A binder for this site on a bacterial DUF2795 domain-containing protein faces a mixed chemical problem. Acidic side chains lie close to exposed methionine, proline and tryptophan, and covering nonpolar surface risks stripping water from the charges beside it.

The target sequence is: MHGGKTTEKTPAGAEVASVLHPAGAPADTVGIQRLLGAIEYPVDRDALVMKALSGGAARGLVDVLRRLPDRWYTSPADVNRAIGDIE

The starting design, a helical minibinder of 94 residues, is: SILERIVDIYQNFVRRLYRIAESLGLMSSEEAQEKLRRTRKSFRESYDETKEEIEELGEENPEEAEEYLKVLKEVEKLAEKRAKAVLEEIKKAQ

Folding the sequences together gives this model.
Amino acid sequence: MHGGKTTEKTPAGAEVASVLHPAGAPADTVGIQRLLGAIEYPVDRDALVMKALSGGAARGLVDVLRRLPDRWYTSPADVNRAIGDIE
Amino acid sequence: SILERIVDIYQNFVRRLYRIAESLGLMSSEEAQEKLRRTRKSFRESYDETKEEIEELGEENPEEAEEYLKVLKEVEKLAEKRAKAVLEEIKKAQ
């Protein structure tokens, strides 16, 4: 799964690998909260995405983070609020 | 690991940029640009140091080193984008 950590900037063949089902379900609050607790704030959206990819986060979580507004995030609560707002 | 270090370099850089942007009402444009310059220099030093480590790894593990260099290059692009945005904010705050 980590070998498929490519972004949309990669050749089409690598993107096919990125559609594999993630090993960890994107549930959820456990996976998200572990990621958010490992971050030193403040950060931008790109830092969130990179931290998730480097930690092997499920594709669903990475996709959610990529949809966040491109702004500064100051705390886990700030990120959680932003995630809730894009529903 | 080298990957974690690459990500940490970007995270630390972005955190420093935020502090400059947050403080624009408290310092002159000249002070803000100097802090930005120092922050960019520190990033460049970390970038160069990490690149050298990856190249040494490449003597024995070229495929792994190539992967790390791609990530480091993406981090450099993102860092430049962010630094340019902060510089524009500094000029506007004047």
């Amino acid at each position: 799964m980590h070998g498929g950590k490519t972004t949309e900037k990669t050749p089409a063949g690598a993107e096919v690998a990125s559609v594999l089902h993630p090993a960890g379900a994107p549930a959820d609050t456990v996976g998200i909260q572990r990621l958010l607790g490992a971050i030193e704030y403040p950060v931008d959206r790109d830092a969130l995405v990179m931290k998730a990819l480097s930690g092997g986060a499920a594709r669903g979580l990475v996709d959610v983070l990529r949809r966040l507004p491109d702004r500064w995030y100051t705390s886990p609560a700030d990120v959680n609020r932003a995630i809730g707002d894009i529903e | 690991s080298i990957l974690e270090r690459i990500v940490d370099i970007y995270q630390n850089f972005v955190r420093r940029l935020y502090r400059i942007a947050e403080s624009l009402g408290l310092m002159s444009s000249e002070e803000a640009q100097e802090k930005l310059r120092r922050t960019r220099k520190s990033f460049r030093e970390s970038y160069d140091e990490t690149k050298e480590e990856i190249e040494e790894l490449g003597e024995e593990n070229p495929e792994e080193a190539e992967e790390y260099l791609k990530v480091l290059k993406e981090v450099e692009k993102l860092a430049e984008k962010r630094a340019k945005a902060v510089l524009e904010e500094i000029k506007k705050a004047q």

Binding has not been measured; every structure and effect described here is a computed prediction. Each mutant is made from the incumbent, the best design so far, and compared with it.

## Mutant 1: E67S/R82M

On binder helix 3, R82 forms salt bridges with target D44, D46 and D70, while E67 has no stable contact. How would a binder differing only by E67S/R82M compare in affinity?

Its predicted affinity is far lower, and it has no reliable placement on the target. Losing the positive charge among the aspartates is the likely cause, though R82M is not tested alone.

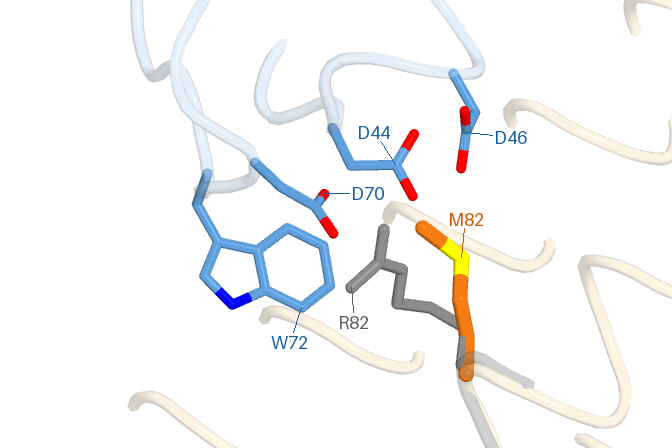
R82M is overlaid on the earlier pose near target D44, D46, D70 and W72, with the old side chain gray, the new one orange and target residues blue. The close-ups each come from a single predicted structure, whose polar contacts are dashed; the description keeps to bonds found in a majority of the models.

## Mutant 2: D8P/L78I

Binder D8, on helix 1, pairs with target K51; L78, on helix 3, rests against target D46 and M50. Is D8P/L78I expected to enhance or reduce affinity?

It is expected to do neither, so the incumbent stays. I78 keeps the same partners, while P8 loses the salt bridge and binder Q11 leaves target V43. The salt bridge appears dispensable, and proline is tolerated despite its tendency to disrupt helices.

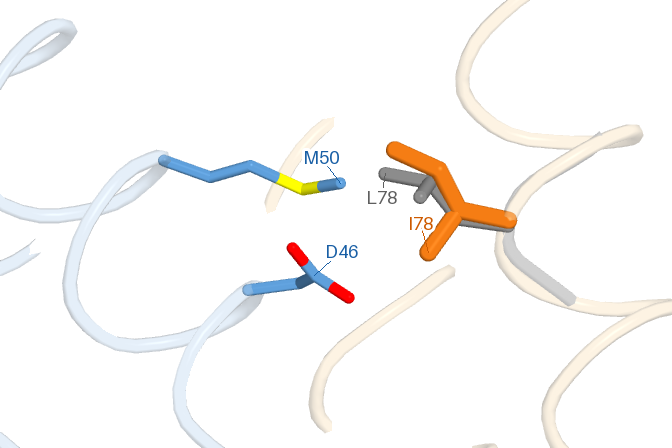
L78I appears beside target D46 and M50, with the old binder overlaid on the new pose.

## Mutant 3: L3Y/R82M

Binder L3, early in helix 1, touches target S54, and R82 engages the aspartate cluster. Would L3Y/R82M bind more weakly than the incumbent, or more strongly?

Far more weakly, the prediction says, with no dependable pose. A second setback involving R82M adds to the suspicion that the arginine matters.

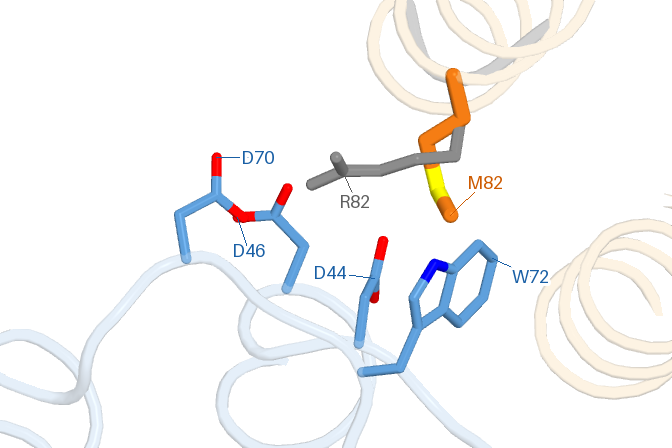
R82M is overlaid on the earlier pose among target D44, D46, D70 and W72.

## Mutant 4: D8E/R15G/L78G/R82E

Binder R15, on helix 1, pairs with target E40 and lies against Y41 and P42. Binder D8, L78 and R82 meet target K51, M50 and the aspartates. What, if anything, should D8E/R15G/L78G/R82E do to binding?

It is predicted to weaken binding greatly, leaving the pose unresolved. The glycines probably cost packing and helix stability, while E82 would face like charges.

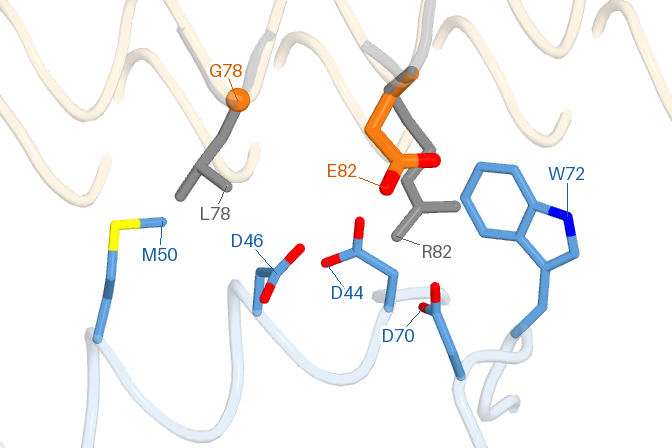
R82E and L78G are overlaid on the earlier pose near target D44, D46, M50 and D70.

## Mutant 5: Y18V/L78W

Binder Y18, on helix 1, covers target P42 and W72, while L78 meets target D46 and M50. Which word fits the binding of Y18V/L78W: stronger or weaker?

Weaker, by a wide predicted margin, and no clear pose emerges. Valine may be too short to replace the ring, tryptophan too bulky for its space, or both.

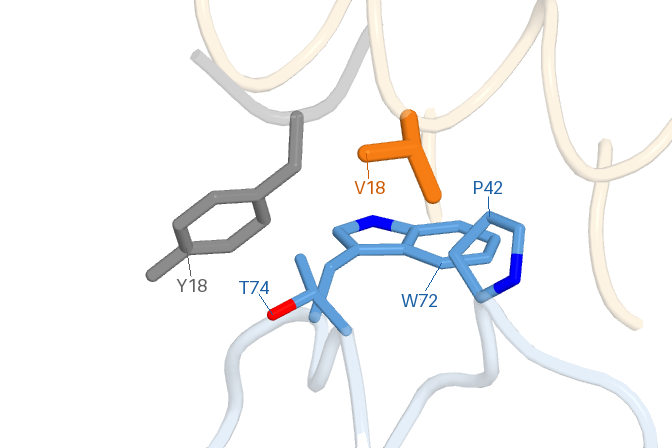
Y18V is shown with target P42, W72 and T74.

## Mutant 6: V14I/R15I

On binder helix 1, V14 touches target W72, and R15 pairs with target E40. If the incumbent acquires V14I/R15I, which way does binding move?

Downward in the prediction, with the pose uncertain. Isoleucine cannot preserve the salt bridge at position 15 and may crowd position 14.

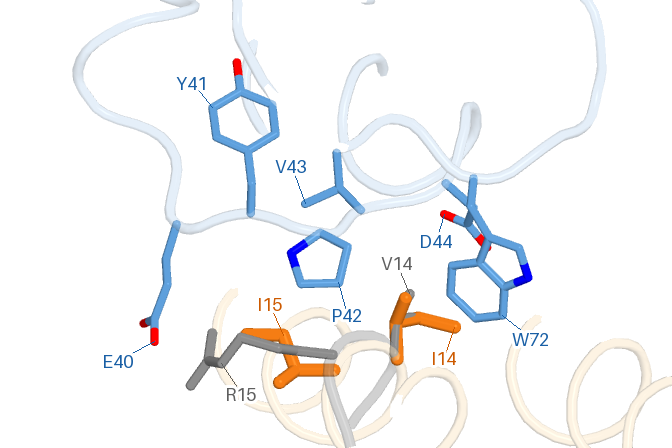
V14I and R15I appear with target E40, Y41, P42, D44 and W72.

## Mutant 7: V14F/L17H

Binder V14 leans on target W72, which L17, a helical turn along, only grazes. Imagine a version carrying V14F/L17H: how would its affinity compare?

Its computed affinity is much lower, without a trustworthy pose. Together with the previous mutant, this suggests limited room at position 14, although H17 may contribute.

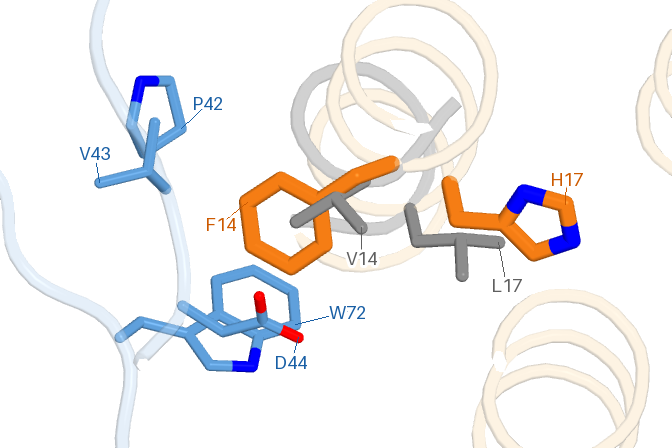
V14F and L17H are shown near target P42, V43, D44 and W72.

## Mutant 8: D8N/Y10F

Binder Y10, on helix 1, hydrogen-bonds to target D44 and lies across D44, D46, A47 and M50. Binder D8 pairs with target K51. Is D8N/Y10F likely to be affinity-enhancing or affinity-reducing?

It is expected to be sharply reducing, and the binder finds no definite position. Because D8P is tolerated in mutant 2, suspicion falls on the missing tyrosine hydroxyl and its bond to D44.

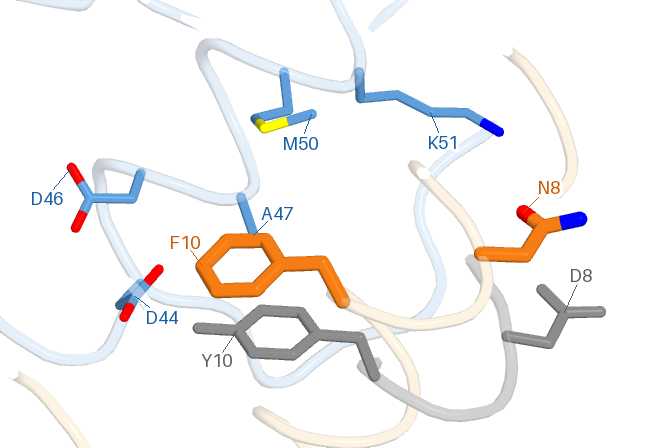
Y10F and D8N appear with target D44, D46, A47, M50 and K51.

## Mutant 9: I9A/V14S

On binder helix 1, I9 makes no lasting contact and V14 sits against target W72. Would I9A/V14S bind more weakly or more strongly?

Far more strongly, as modelled, and it becomes the incumbent. S14 hydrogen-bonds to target D44 and W72, with a backbone hydrogen bond to W72 as well. Binder L17 and R82 now rest on W72, while binder Q11 leaves target V43. Since A9 remains uninvolved, the likelier explanation is that a small hydroxyl satisfies polar groups that valine cannot.

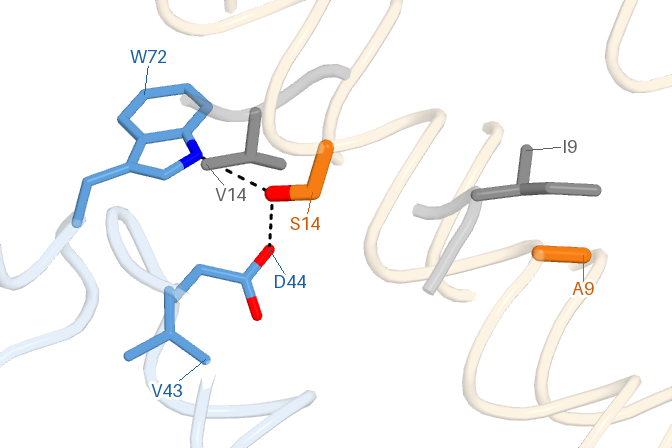
V14S and I9A are shown with target V43, D44 and W72.

## Mutant 10: Q11A/S14I/T39A/A85L

In the new incumbent, Q11 hydrogen-bonds to target K51, and S14 to target D44 and W72. Binder T39 (helix 2) and A85 (helix 3) lack steady partners. What would you expect Q11A/S14I/T39A/A85L to do to binding?

It is predicted to weaken it greatly. I14 touches target V43, D44 and W72 without hydrogen bonds, and A11 only brushes K51. Binder L17 loses its packing on W72, and R82 its salt bridge to target D46. Removal of the serine's bonds plausibly explains much of the decline.

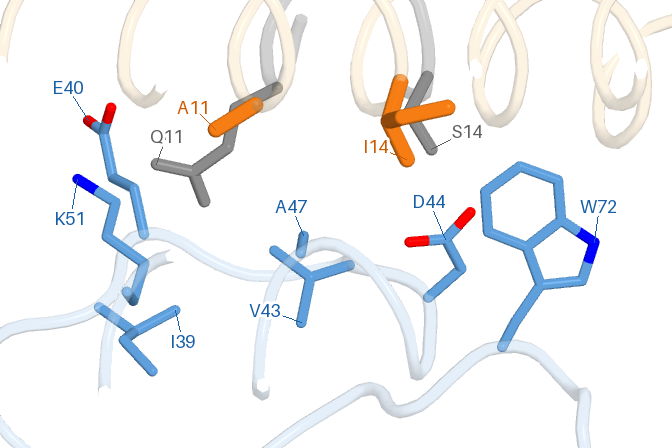
S14I and Q11A appear near target V43, D44, K51 and W72.

## Mutant 11: R19Y/L26A

Neither binder R19, on helix 1, nor L26, in a loop, consistently touches the target. Pick a word for the binding of R19Y/L26A: stronger or weaker?

Neither; the prediction is about equal, and the incumbent stays. Y19 reaches target P42, but this added contact brings no evident benefit here.

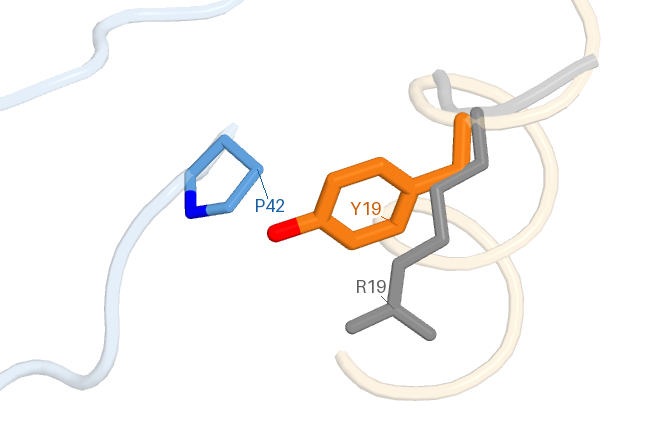
R19Y is shown beside target P42.

## Mutant 12: E52K/L69F/E74L/K81R

Binder K81, on helix 3, pairs with target D70 while lying near the like charge of target R45. Binder E52 (helix 2), L69 and E74 (helix 3) have no stable contacts. In which direction would E52K/L69F/E74L/K81R move binding?

Downward, as computed. None of the new residues holds a target contact, so the bridge from position 81 to D70 is gone. That loss may be responsible, though the other mutations could affect the binder's fold.

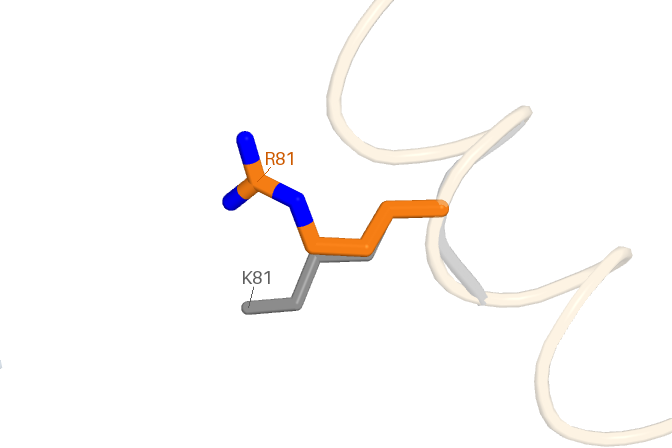
K81R is shown with the old binder overlaid on the new pose and no target residue near enough to draw.

## Mutant 13: Y18W/K70T

Binder Y18 covers target P42 and W72, while K70, on helix 3, has no regular partner. How would affinity compare with only Y18W/K70T changed?

Predicted affinity is comparable, and the mutations are not kept. W18 covers the same residues, suggesting that either aromatic ring suits this patch.

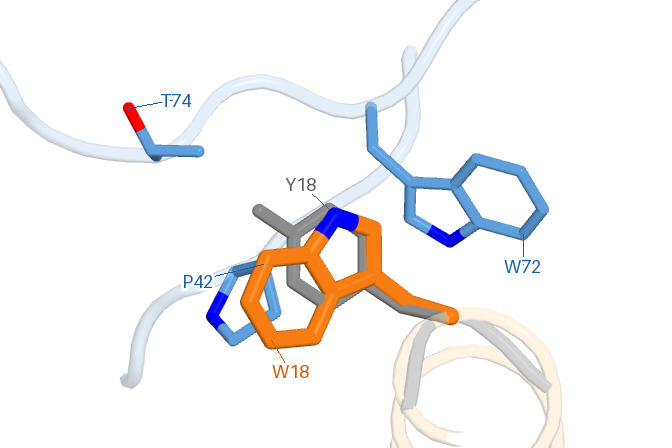
Y18W appears with target P42, W72 and T74, the old binder overlaid on the new pose.

## Mutant 14: V7W/Y18M

On binder helix 1, V7 nestles against target M50 and K51, and Y18 against target P42 and W72. Should V7W/Y18M enhance affinity or reduce it?

A large reduction is expected, with no credible pose. Tryptophan may overfill the valine's space, and methionine gives up the flat ring shared by tyrosine and tryptophan at position 18.

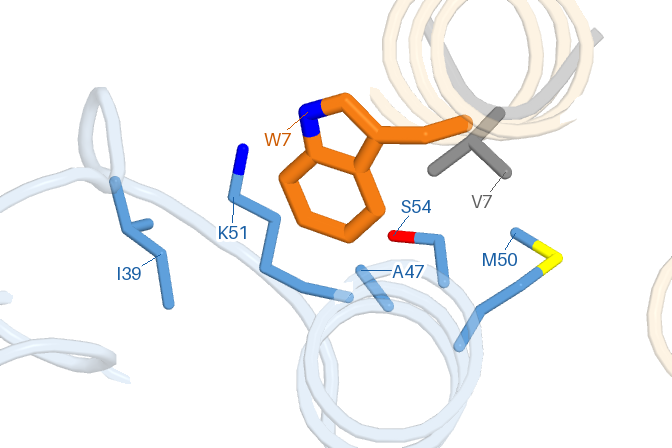
V7W is shown among target A47, M50, K51 and S54.

## Mutant 15: L78K/A85Q

On binder helix 3, L78 lies against target D46 and M50, while A85 has no lasting contact. Would L78K/A85Q bind more weakly or more strongly?

More strongly, according to the prediction, and it takes over as incumbent. K78 still lies against D46 and adds a salt bridge to it, whereas Q85 merely skims target D70. Lysine probably suits this spot because it offers both a hydrocarbon stem and a complementary charge.

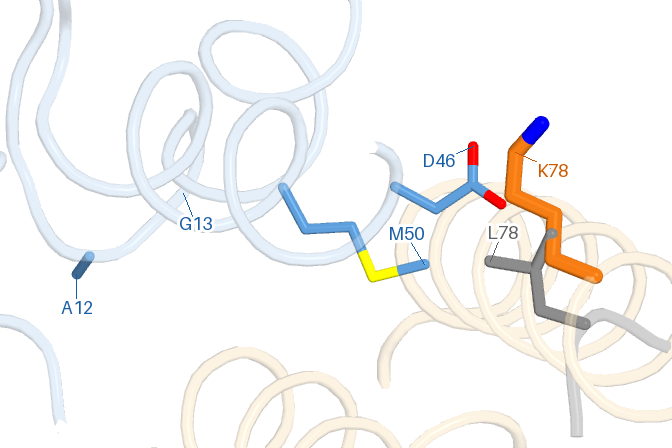
L78K appears near target D46 and M50.

## Mutant 16: R38E/D48R

Binder R38 and D48 sit on helix 2 without steady target contacts. What, if anything, would R38E/D48R do to binding strength?

Essentially nothing is predicted to change, and the incumbent remains. Neither new residue engages the target, which probably explains why reversing the charges matters so little.

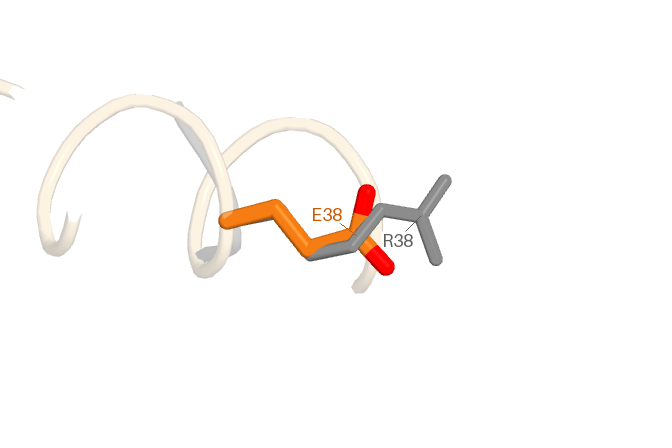
R38E is shown with no target residue close enough to draw.

## Mutant 17: Q11Y/E64K/E67K/K78H

Binder Q11 hydrogen-bonds to target K51, and K78 pairs with target D46; E64 and E67, on binder helix 3, lack stable partners. Does stronger or weaker describe the binding of Q11Y/E64K/E67K/K78H?

Much weaker, as modelled, and the pose is unreliable. Histidine, shorter and mostly neutral, probably cannot keep the salt bridge, and tyrosine may crowd position 11.

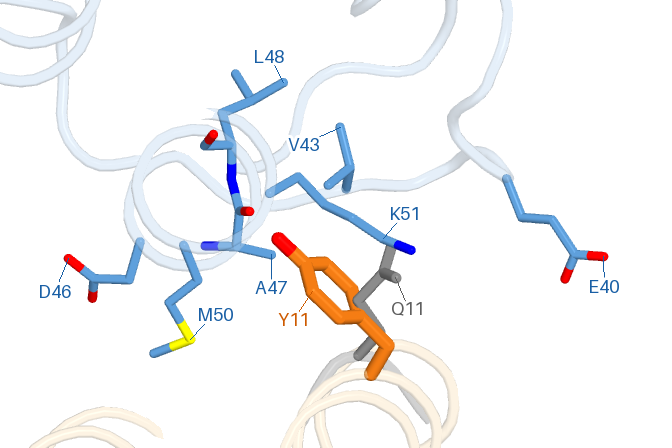
Q11Y is overlaid on the earlier pose near target E40, V43, A47 and K51.

## Mutant 18: Q11A/R19Y/S46I/D48R

Binder Q11 bonds to target K51, while binder R19 and the helix 2 residues S46 and D48 make no persistent contact. Suppose the incumbent acquires Q11A/R19Y/S46I/D48R: where does binding move?

Upward in the prediction, making this the incumbent. A11 lightly touches target A47 and K51, and Y19 rests on target P42. Binder R15 gains hydrogen bonds to the backbone of target E40 and P42, while binder L17 eases off target W72.

A smaller residue 11 may let helix 1 settle against this target loop. Still, no single mutation earns the credit: R19Y and D48R also occur in neutral mutants, and Q11A in an unfavorable one.

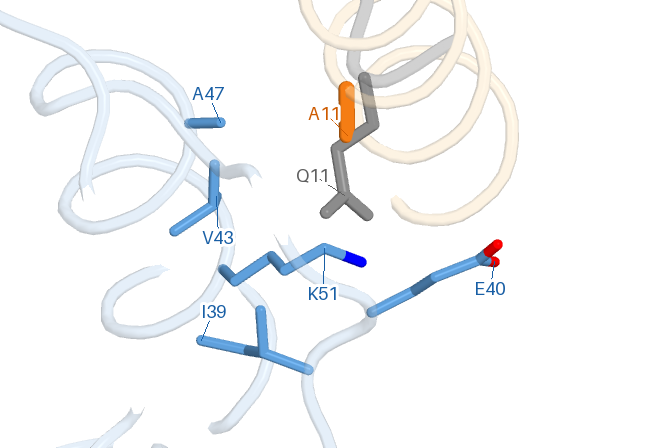
Q11A appears with target E40, V43, A47 and K51.

## Mutant 19: Y10M/L17S

Binder Y10 bonds to target D44 and spans D46, A47 and M50, while binder L17 scarcely reaches target W72. How would the affinity of a Y10M/L17S version compare?

It is predicted to be far lower, with no settled pose. Methionine lacks both ring and hydroxyl, so this result, like mutant 8, points to a need for tyrosine.

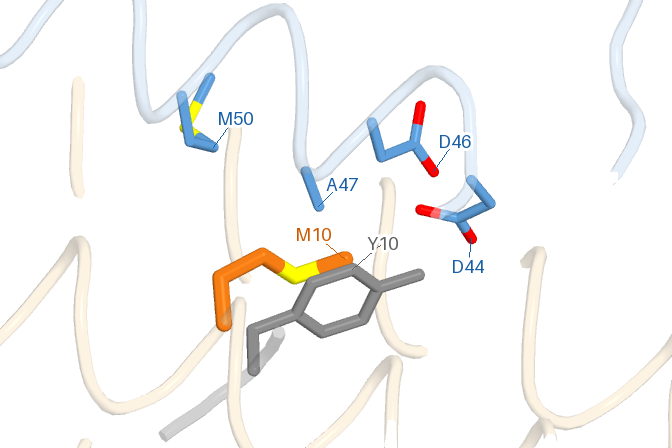
Y10M is shown with target D44, D46, A47 and M50.

## What this target wants

The best design overall is mutant 18, which carries I9A/Q11A/V14S/R19Y/S46I/D48R/L78K/A85Q and is predicted to bind far better than the start.

Its sequence is: SILERIVDAYANFSRRLYYIAESLGLMSSEEAQEKLRRTRKSFREIYRETKEEIEELGEENPEEAEEYLKVLKEVEKKAEKRAKQVLEEIKKAQ

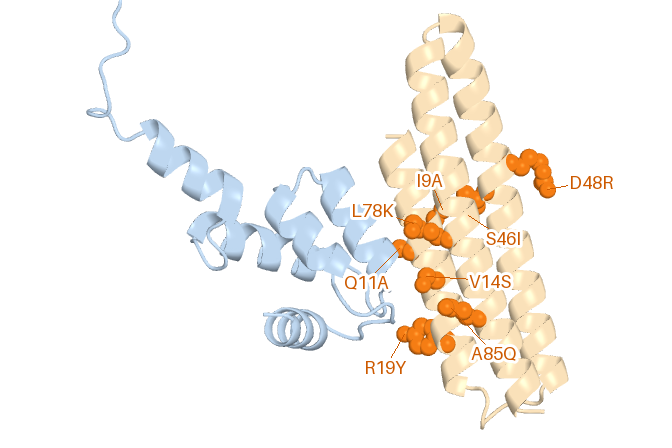
The final complex shows the target in pale blue and the binder in pale orange, with side chains that differ from the start as orange spheres.

The predictions favor a binder that uses helices 1 and 3 to give the target's acids polar partners. Tyrosine at binder position 10 and serine at 14 hydrogen-bond to target D44, with the serine also bonding to W72. Binder K78, K81 and R82 supply positive charge to the cluster of target D44, D46 and D70, while binder R15 holds target E40 and the nearby backbone.

For nonpolar surface, the favored design places compact valines at binder positions 7 and 75 against target M50, and an aromatic ring at 18 over target P42 and W72. Binder Y19 and the D8 salt bridge seem less important.

Because the mutations come in groups, each lesson is an inference. The predictions argue against removing the positive charges at binder positions 15, 78 and 82, replacing Y10, losing the ring at 18, or putting bulky side chains at 7 and 14.